The target is a transcriptional repressor from Gammaproteobacteria: MADLKLTKNQTLVLSVLEESSIPLSAYTILERLGEHGLRAPPQVYRALDKLLDLGLAHKLASMNSFLACQHTQCGSHQVTSFAICDGCEQVSEIINTEFERQLNSIAEDVGLQPTRSTIEIHGLCDQCARPNPAT

We start from this 80-residue minibinder: DERLRRAFERLFDEAMAKIRAAAERMRRTGDERAFRRTVFDEGFEYYQRLFRRYGDSPEAERALDELEAEAQRLLEELRQ

Here is the predicted structure of the unmutated complex.
């Protein structure tokens, strides 16, 4: 059960993201919402933007795509980190307090007080890195 | 009022420049889905820049509608 009261449109968008095993572009979200009668671009824009603001969804800039927050403390972290497989497009959200601390320290060393950080790490998951990734 | 209109025009021109570039790519490749994806994604960026900075207003709604209408006109021209 969500901690916040979401509108119907926000709930629909979040559900589409939660049902997906990979990040979705805003366009793909719109396509899938057509099954639920939500076809007006501004309504989708508004709902998606609110979910991002609440930390219930995240944008992956390198993919121009969105995913639902994978953890119970959505929106509570200053640093948001993702591991992205270039083979299968699976994304894992990384929670590591020591990494976050080190990242902030590096920024401070060059005179920047960090307020928000997003890290996107691209690579191949164990399955896609194998010579025969099937099975 | 006049400063708001100029800001909306600048944002509109920036978004449309990217959409027109996508139209040129569709003309060369025939890839309509890539064009429609660009239009929607740029529409979202335009929405965020309008509404997060200038608030929800009839003027912002009209500006968004104008972007969508112009993109639709381009799509129809490309389909001919």
């Amino acid at each position: 059960m969500a901690d916040l009261k979401l509108t119907k449109n926000q709930t629909l968008v979040l559900s589409v993201l939660e049902e997906s095993s990979i990040p979705l572009s805003a366009y793909t979200i719109l396509e899938r919402l057509g099954e639920h009668g939500l076809r007006a671009p501004p309504q989708v824009y508004r709902a998606l933007d609110k979910l991002l603001d609440l930390g219930l969804a995240h944008k992956l800039a390198s993919m121009n795509s969105f995913l639902a927050c994978q953890h119970t403390q959505c929106g509570s972290h200053q640093v948001t980190s993702f591991a992205i497989c270039d083979g299968c497009e699976q994304v894992s959200e990384i929670i590591n307090t020591e990494f976050e601390r080190q990242l902030n320290s590096i920024a401070e060393d060059v005179g920047l007080q960090p307020t928000r950080s997003t890290i996107e790490i691209h690579g191949l998951c164990d399955q896609c890195a194998r010579p025969n990734p099937a099975t | 009022d006049e400063r708001l209109r100029r800001a909306f025009e600048r944002l509109f021109d920036e978004a449309m420049a990217k959409i027109r570039a996508a139209a040129e790519r569709m003309r060369r490749t025939g890839d309509e889905r890539a064009f429609r994806r660009t239009v929607f994604d740029e529409g979202f960026e335009y929405y965020q820049r309008l509404f997060r900075r200038y608030g929800d207003s009839p003027e912002a709604e009209r500006a968004l509608d104008e972007l969508e209408a112009e993109a639709q006109r381009l799509l129809e021209e490309l389909r001919q």

The site is mostly helical. The target offers two tyrosines, Y27 and Y45, two prolines, P41 and P42, and a hydrophobic patch formed by L48, L52 and F66, along with the charges of E31, R46 and D49. The binder meets this surface with its second and third helices, and every edit we see is on the binder. All the structures are computed, so read each effect on binding as a prediction rather than a measurement.

## Candidate 1

We begin in helix 2, with F to V at position 44 and Y to Q at position 47. F44 covers the target's hydrophobic patch plus Y45 and D49, while Y47 lies against target Y45, R46 and D49. The candidate badly underperforms the starting design in silico. No reliable bound arrangement emerges, probably because two broad aromatic surfaces vanish together.

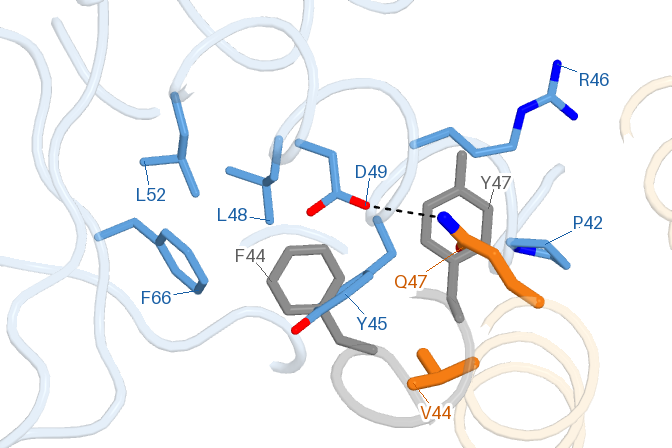
F to V at position 44 and Y to Q at position 47, with old side chains gray, new ones orange, and target residues including Y45, R46 and F66 blue. Throughout, dashed lines are the polar contacts of just the one model drawn; the text counts only contacts that most of the models share.

## Candidate 2

Next come G to L at position 43, which only grazes target Y45, and Y to E at position 47, replacing the ring beside target R46 and D49. The pair is predicted to impair binding severely. The binder's placement becomes uncertain; leucine may crowd the interface, or glutamate may repel D49.

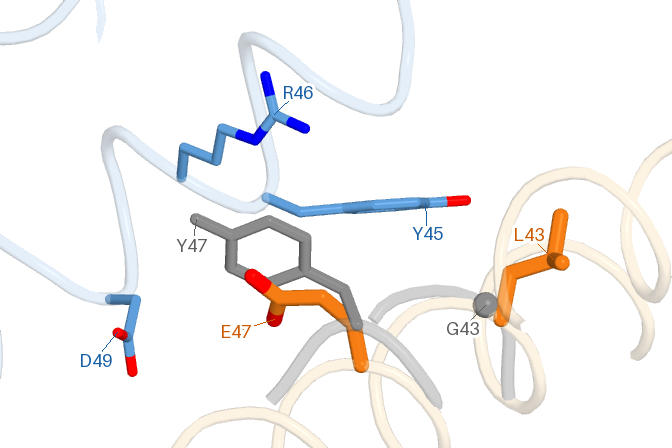
Y to E at position 47 and G to L at position 43, near target Y45, R46 and D49.

## Candidate 3

Now take F to E at position 40 and D to V at position 41. F40 nestles among target A26, Y27, L30, P41, V44 and Y45, and D41 hydrogen-bonds to target N64. In silico, this underperforms by a wide margin. There is no dependable complex to inspect, but burying a charge among those neighbors is plausibly costly.

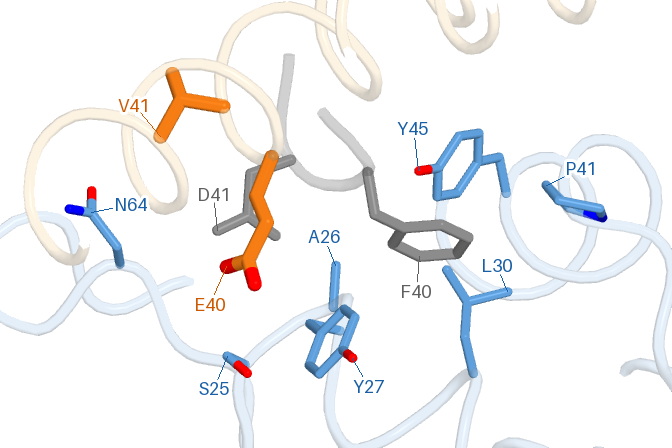
F to E at position 40 and D to V at position 41, near target Y27, Y45 and N64.

## Candidate 4

Here F to Y at position 44, on the hydrophobic patch, joins E to I at position 61, where helix 3 forms a salt bridge with target R46. The edits are predicted to impair binding. With no convincing placement, either the added hydroxyl or the missing charge could be responsible.

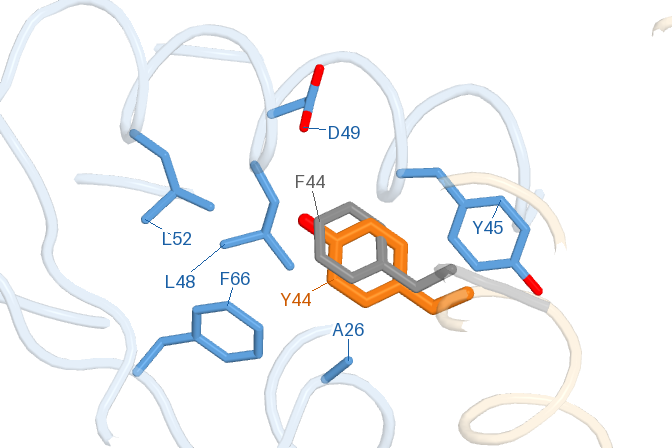
F to Y at position 44, facing target Y45, L48, L52 and F66.

## Candidate 5

Consider a single edit, D to N at position 41, the hydrogen-bond partner of target N64. It underperforms in silico. Asparagine merely brushes target A26, Y27 and N64, suggesting that the lost bond is useful in this setting.

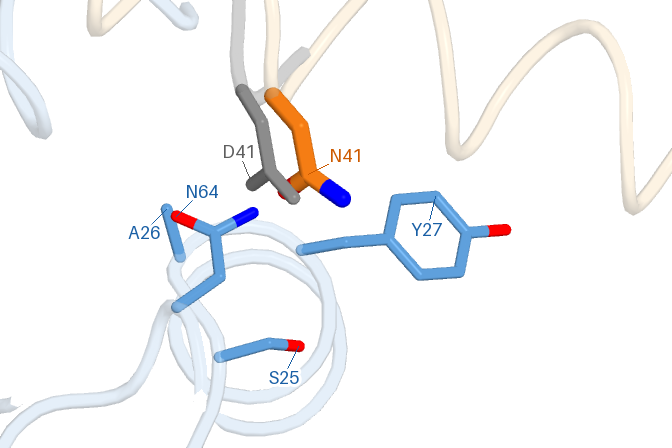
D to N at position 41, beside target A26, Y27 and N64.

## Candidate 6

F to Y at position 44 returns to the patch, now with E to D at position 68, which rests on target P41. This combination is predicted to impair binding. Y44 retains target Y45, L48 and F66 but loses D49 and L52, and the shorter D68 hardly reaches P41. Binder Q48 and R52 also release target D49, so the hydroxyl may shift the helix.

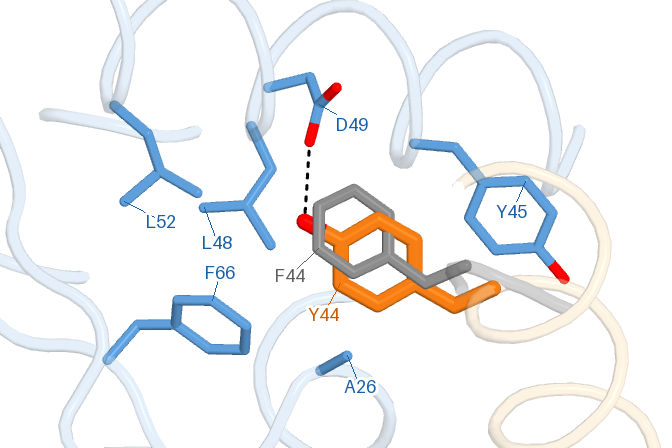
F to Y at position 44, among target Y45, D49, L52 and F66.

## Candidate 7

We move to E to L at position 45, which has no stable partner, and E to N at position 68, against target P41. The candidate underperforms in silico. L45 finds no partner either and N68 still touches P41, so the contacts leave this unexplained.

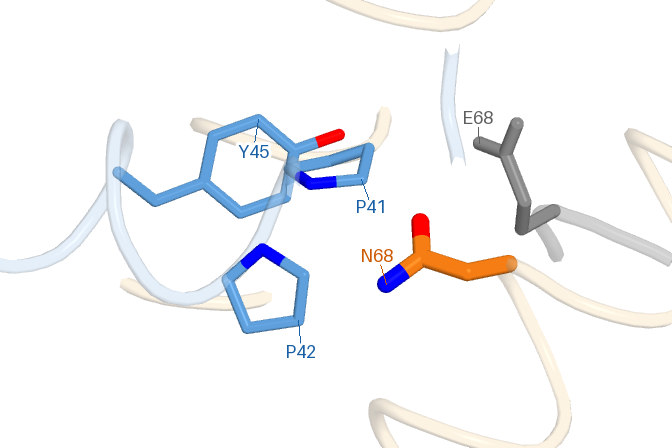
E to N at position 68, near target P41, P42 and Y45.

## Candidate 8

What about R to W at position 36 and Q to N at position 48? The old residues hydrogen-bond to target Y27 and D49, respectively. Together the edits are predicted to impair binding. Tryptophan still leans on Y27 and asparagine scarcely reaches D49; losing both hydrogen bonds is the likely cost.

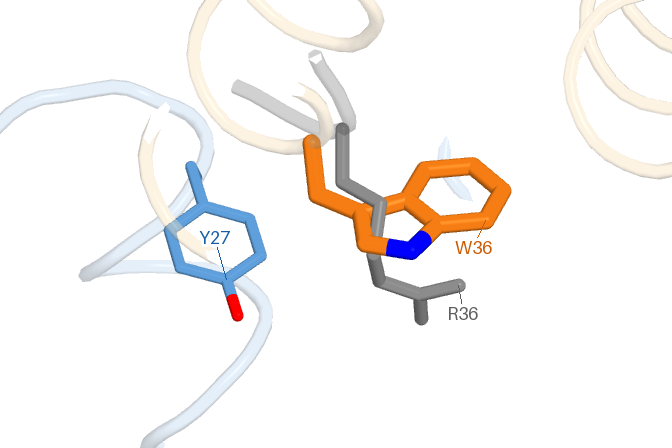
R to W at position 36, beside target Y27.

## Candidate 9

Now F to A at position 40 accompanies D to N at position 41, replacing the ring between target Y27 and Y45 and the partner of target N64. This outperforms the starting design in silico, and both edits enter the working design. A40 sits against target A26 and Y27, while N41 skims A26 and N64. Since N41 alone underperforms, the credit seems to belong to alanine, which may let the helix seat more comfortably.

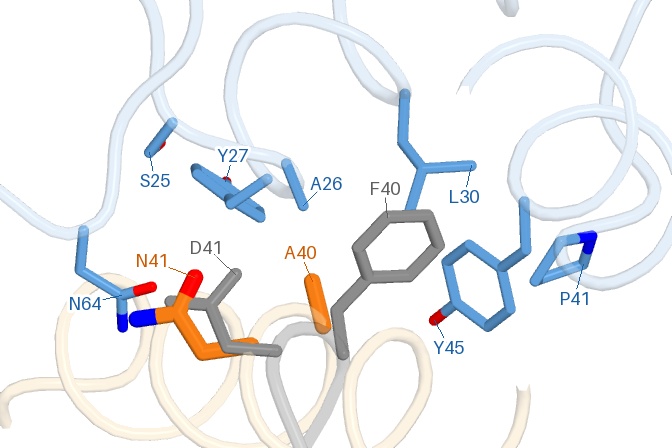
F to A at position 40 and D to N at position 41, near target A26, Y27, Y45 and N64.

## Candidate 10

Next are R to P at position 37 and R to Q at position 52. In the working design, R37 hydrogen-bonds to target S25 and touches Y27, while R52 pairs with target D49. The edits are predicted to impair binding. P37 keeps only Y27, the D49 bridge disappears, and binder R33 loses its bridge to target E31. Proline may also distort helix 2.

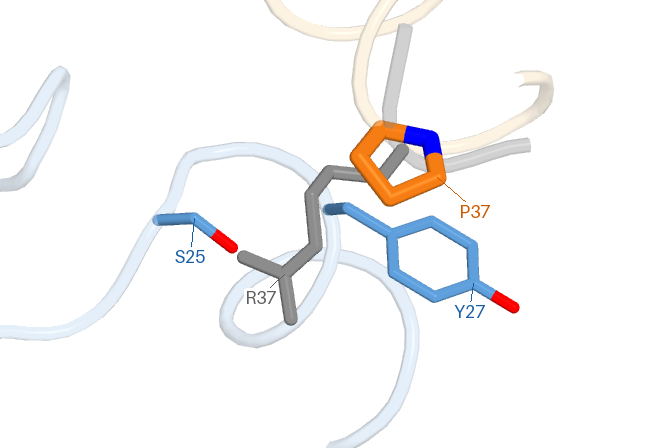
R to P at position 37, beside target S25 and Y27.

## Candidate 11

V to A at position 39 trims a residue grazing target Y45, and R to G at position 52 removes a partner of target D49. In silico, the candidate underperforms. A39 still grazes Y45, so the likelier causes are the lost salt bridge and glycine's flexibility. A bridge from binder D56 to target R46 apparently cannot compensate.

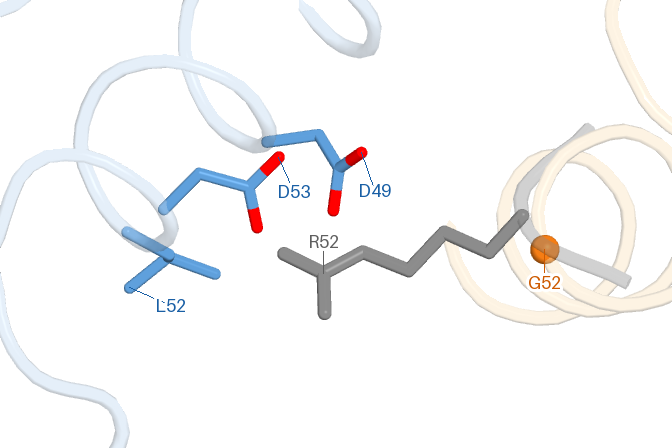
R to G at position 52, near target D49, L52 and D53.

## Candidate 12

Here we have R to D at position 37, contacting target S25 and Y27, and D to N at position 65, a helix 3 residue without lasting contacts. The pair is predicted to improve binding, and we carry both forward. D37 preserves the S25 hydrogen bond, N65 brushes target P42, and binder R33 and D56 gain links to target T28 and R46. Aspartate might help orient R33 one turn away, though neither edit is tested alone.

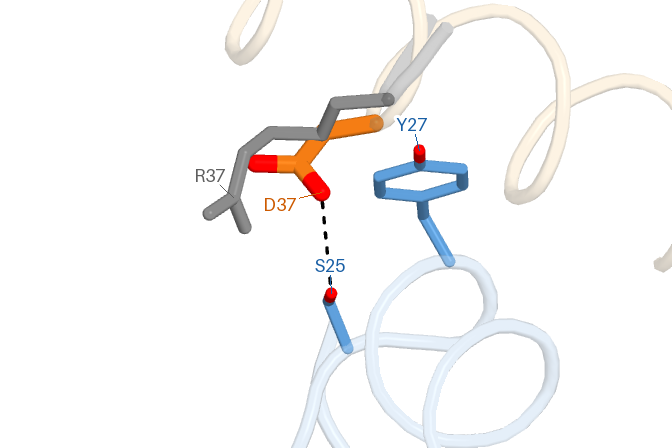
R to D at position 37, beside target S25 and Y27.

## Candidate 13

Take A to E at position 40, against target A26 and Y27, with F to L at position 44, on the hydrophobic patch. This greatly underperforms the working design in silico. E40 adds contact with target L30 and hydrogen-bonds to Y45, but L44 holds only target Y45 and F66. Charge burial and thinner packing may both contribute.

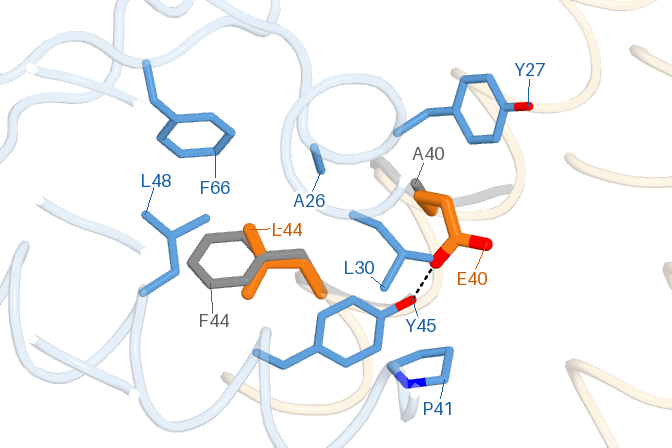
A to E at position 40 and F to L at position 44, near target Y27, L30, Y45 and F66.

## Candidate 14

N to D at position 41 restores the aspartate beside target N64, while Y to K at position 47 replaces the ring on target Y45, R46 and D49. These edits are predicted to impair binding sharply. The binder finds no trustworthy position, perhaps because lysine lacks the flat ring and repels R46.

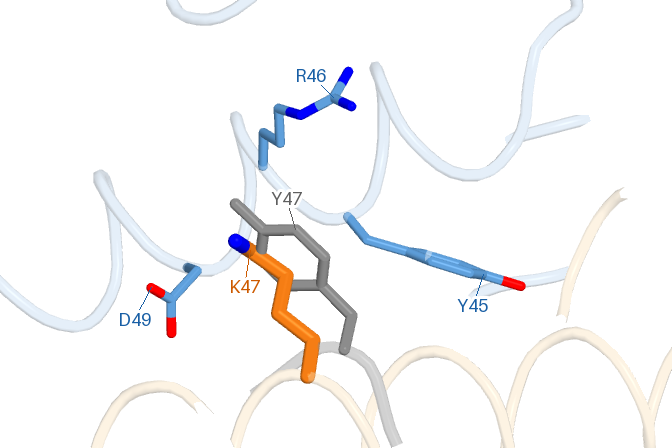
Y to K at position 47, facing target Y45, R46 and D49.

## Candidate 15

P to A at position 58 changes a helix 3 residue with no persistent target contact. It outperforms in silico and joins the working design. Alanine makes no steady contact either, and binder D56 and E68 lose polar links to target R46 and Y45. The contacts do not explain the gain; a more regular helix is one possibility.

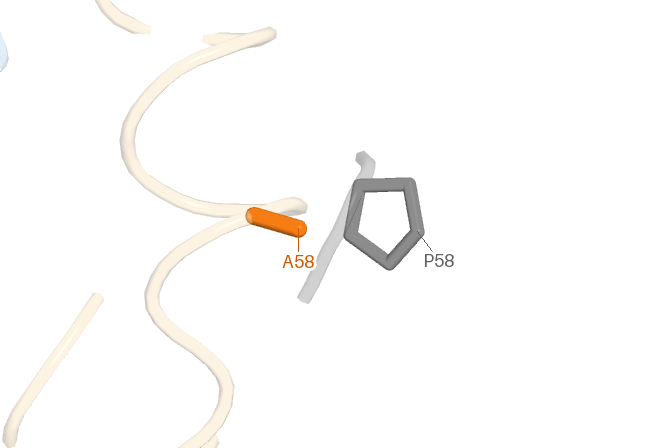
P to A at position 58, with no target residue close enough to draw.

## Candidate 16

Now we have R to E at position 33, which engages target Y27, T28 and E31, and F to G at position 44, over the hydrophobic patch. The candidate underperforms heavily in silico. E33 and G44 just skim target Y27 and Y45, respectively. Glutamate probably repels E31, and glycine leaves the patch uncovered.

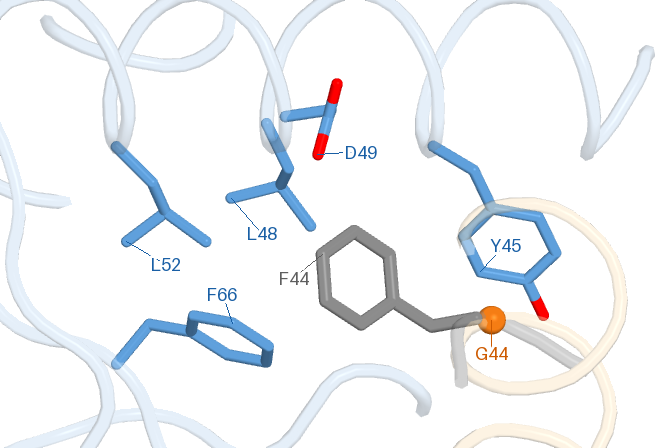
F to G at position 44, opposite target Y45, L48, L52 and F66.

## The design and its lessons

The best design is candidate 15, which far outperforms the start in silico and has a confidently predicted interface. It carries D37, A40, N41, A58 and N65: DERLRRAFERLFDEAMAKIRAAAERMRRTGDERAFRDTVANEGFEYYQRLFRRYGDSAEAERALNELEAEAQRLLEELRQ

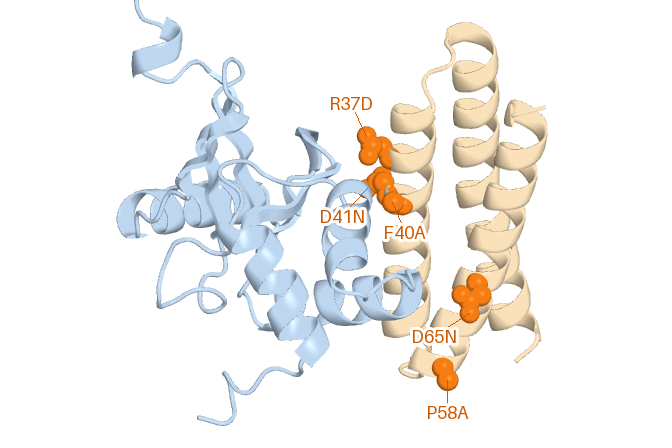
The final complex, with the target pale blue, the binder pale orange, and side chains that differ from the start as orange spheres.

So what does this target want? The predictions favor two aromatic anchors on binder helix 2: F44 over the hydrophobic patch, and Y47 against target Y45 and R46. Every candidate replacing either underperforms, although each carries a second edit. At position 40 they favor a small alanine, at least alongside N41, even though phenylalanine touches more of the target.

Around that core, they favor matched polar partners: binder R33 for target E31, binder D37 for target S25, and binder Q48 and R52 for target D49. Helix 3 lays L64 over the target's prolines and does better with alanine than proline at position 58. The choices to avoid, on these predictions, are charges at positions 40 and 47, a smaller or more polar side chain at 44, and proline or glycine in place of helix 2's contact residues.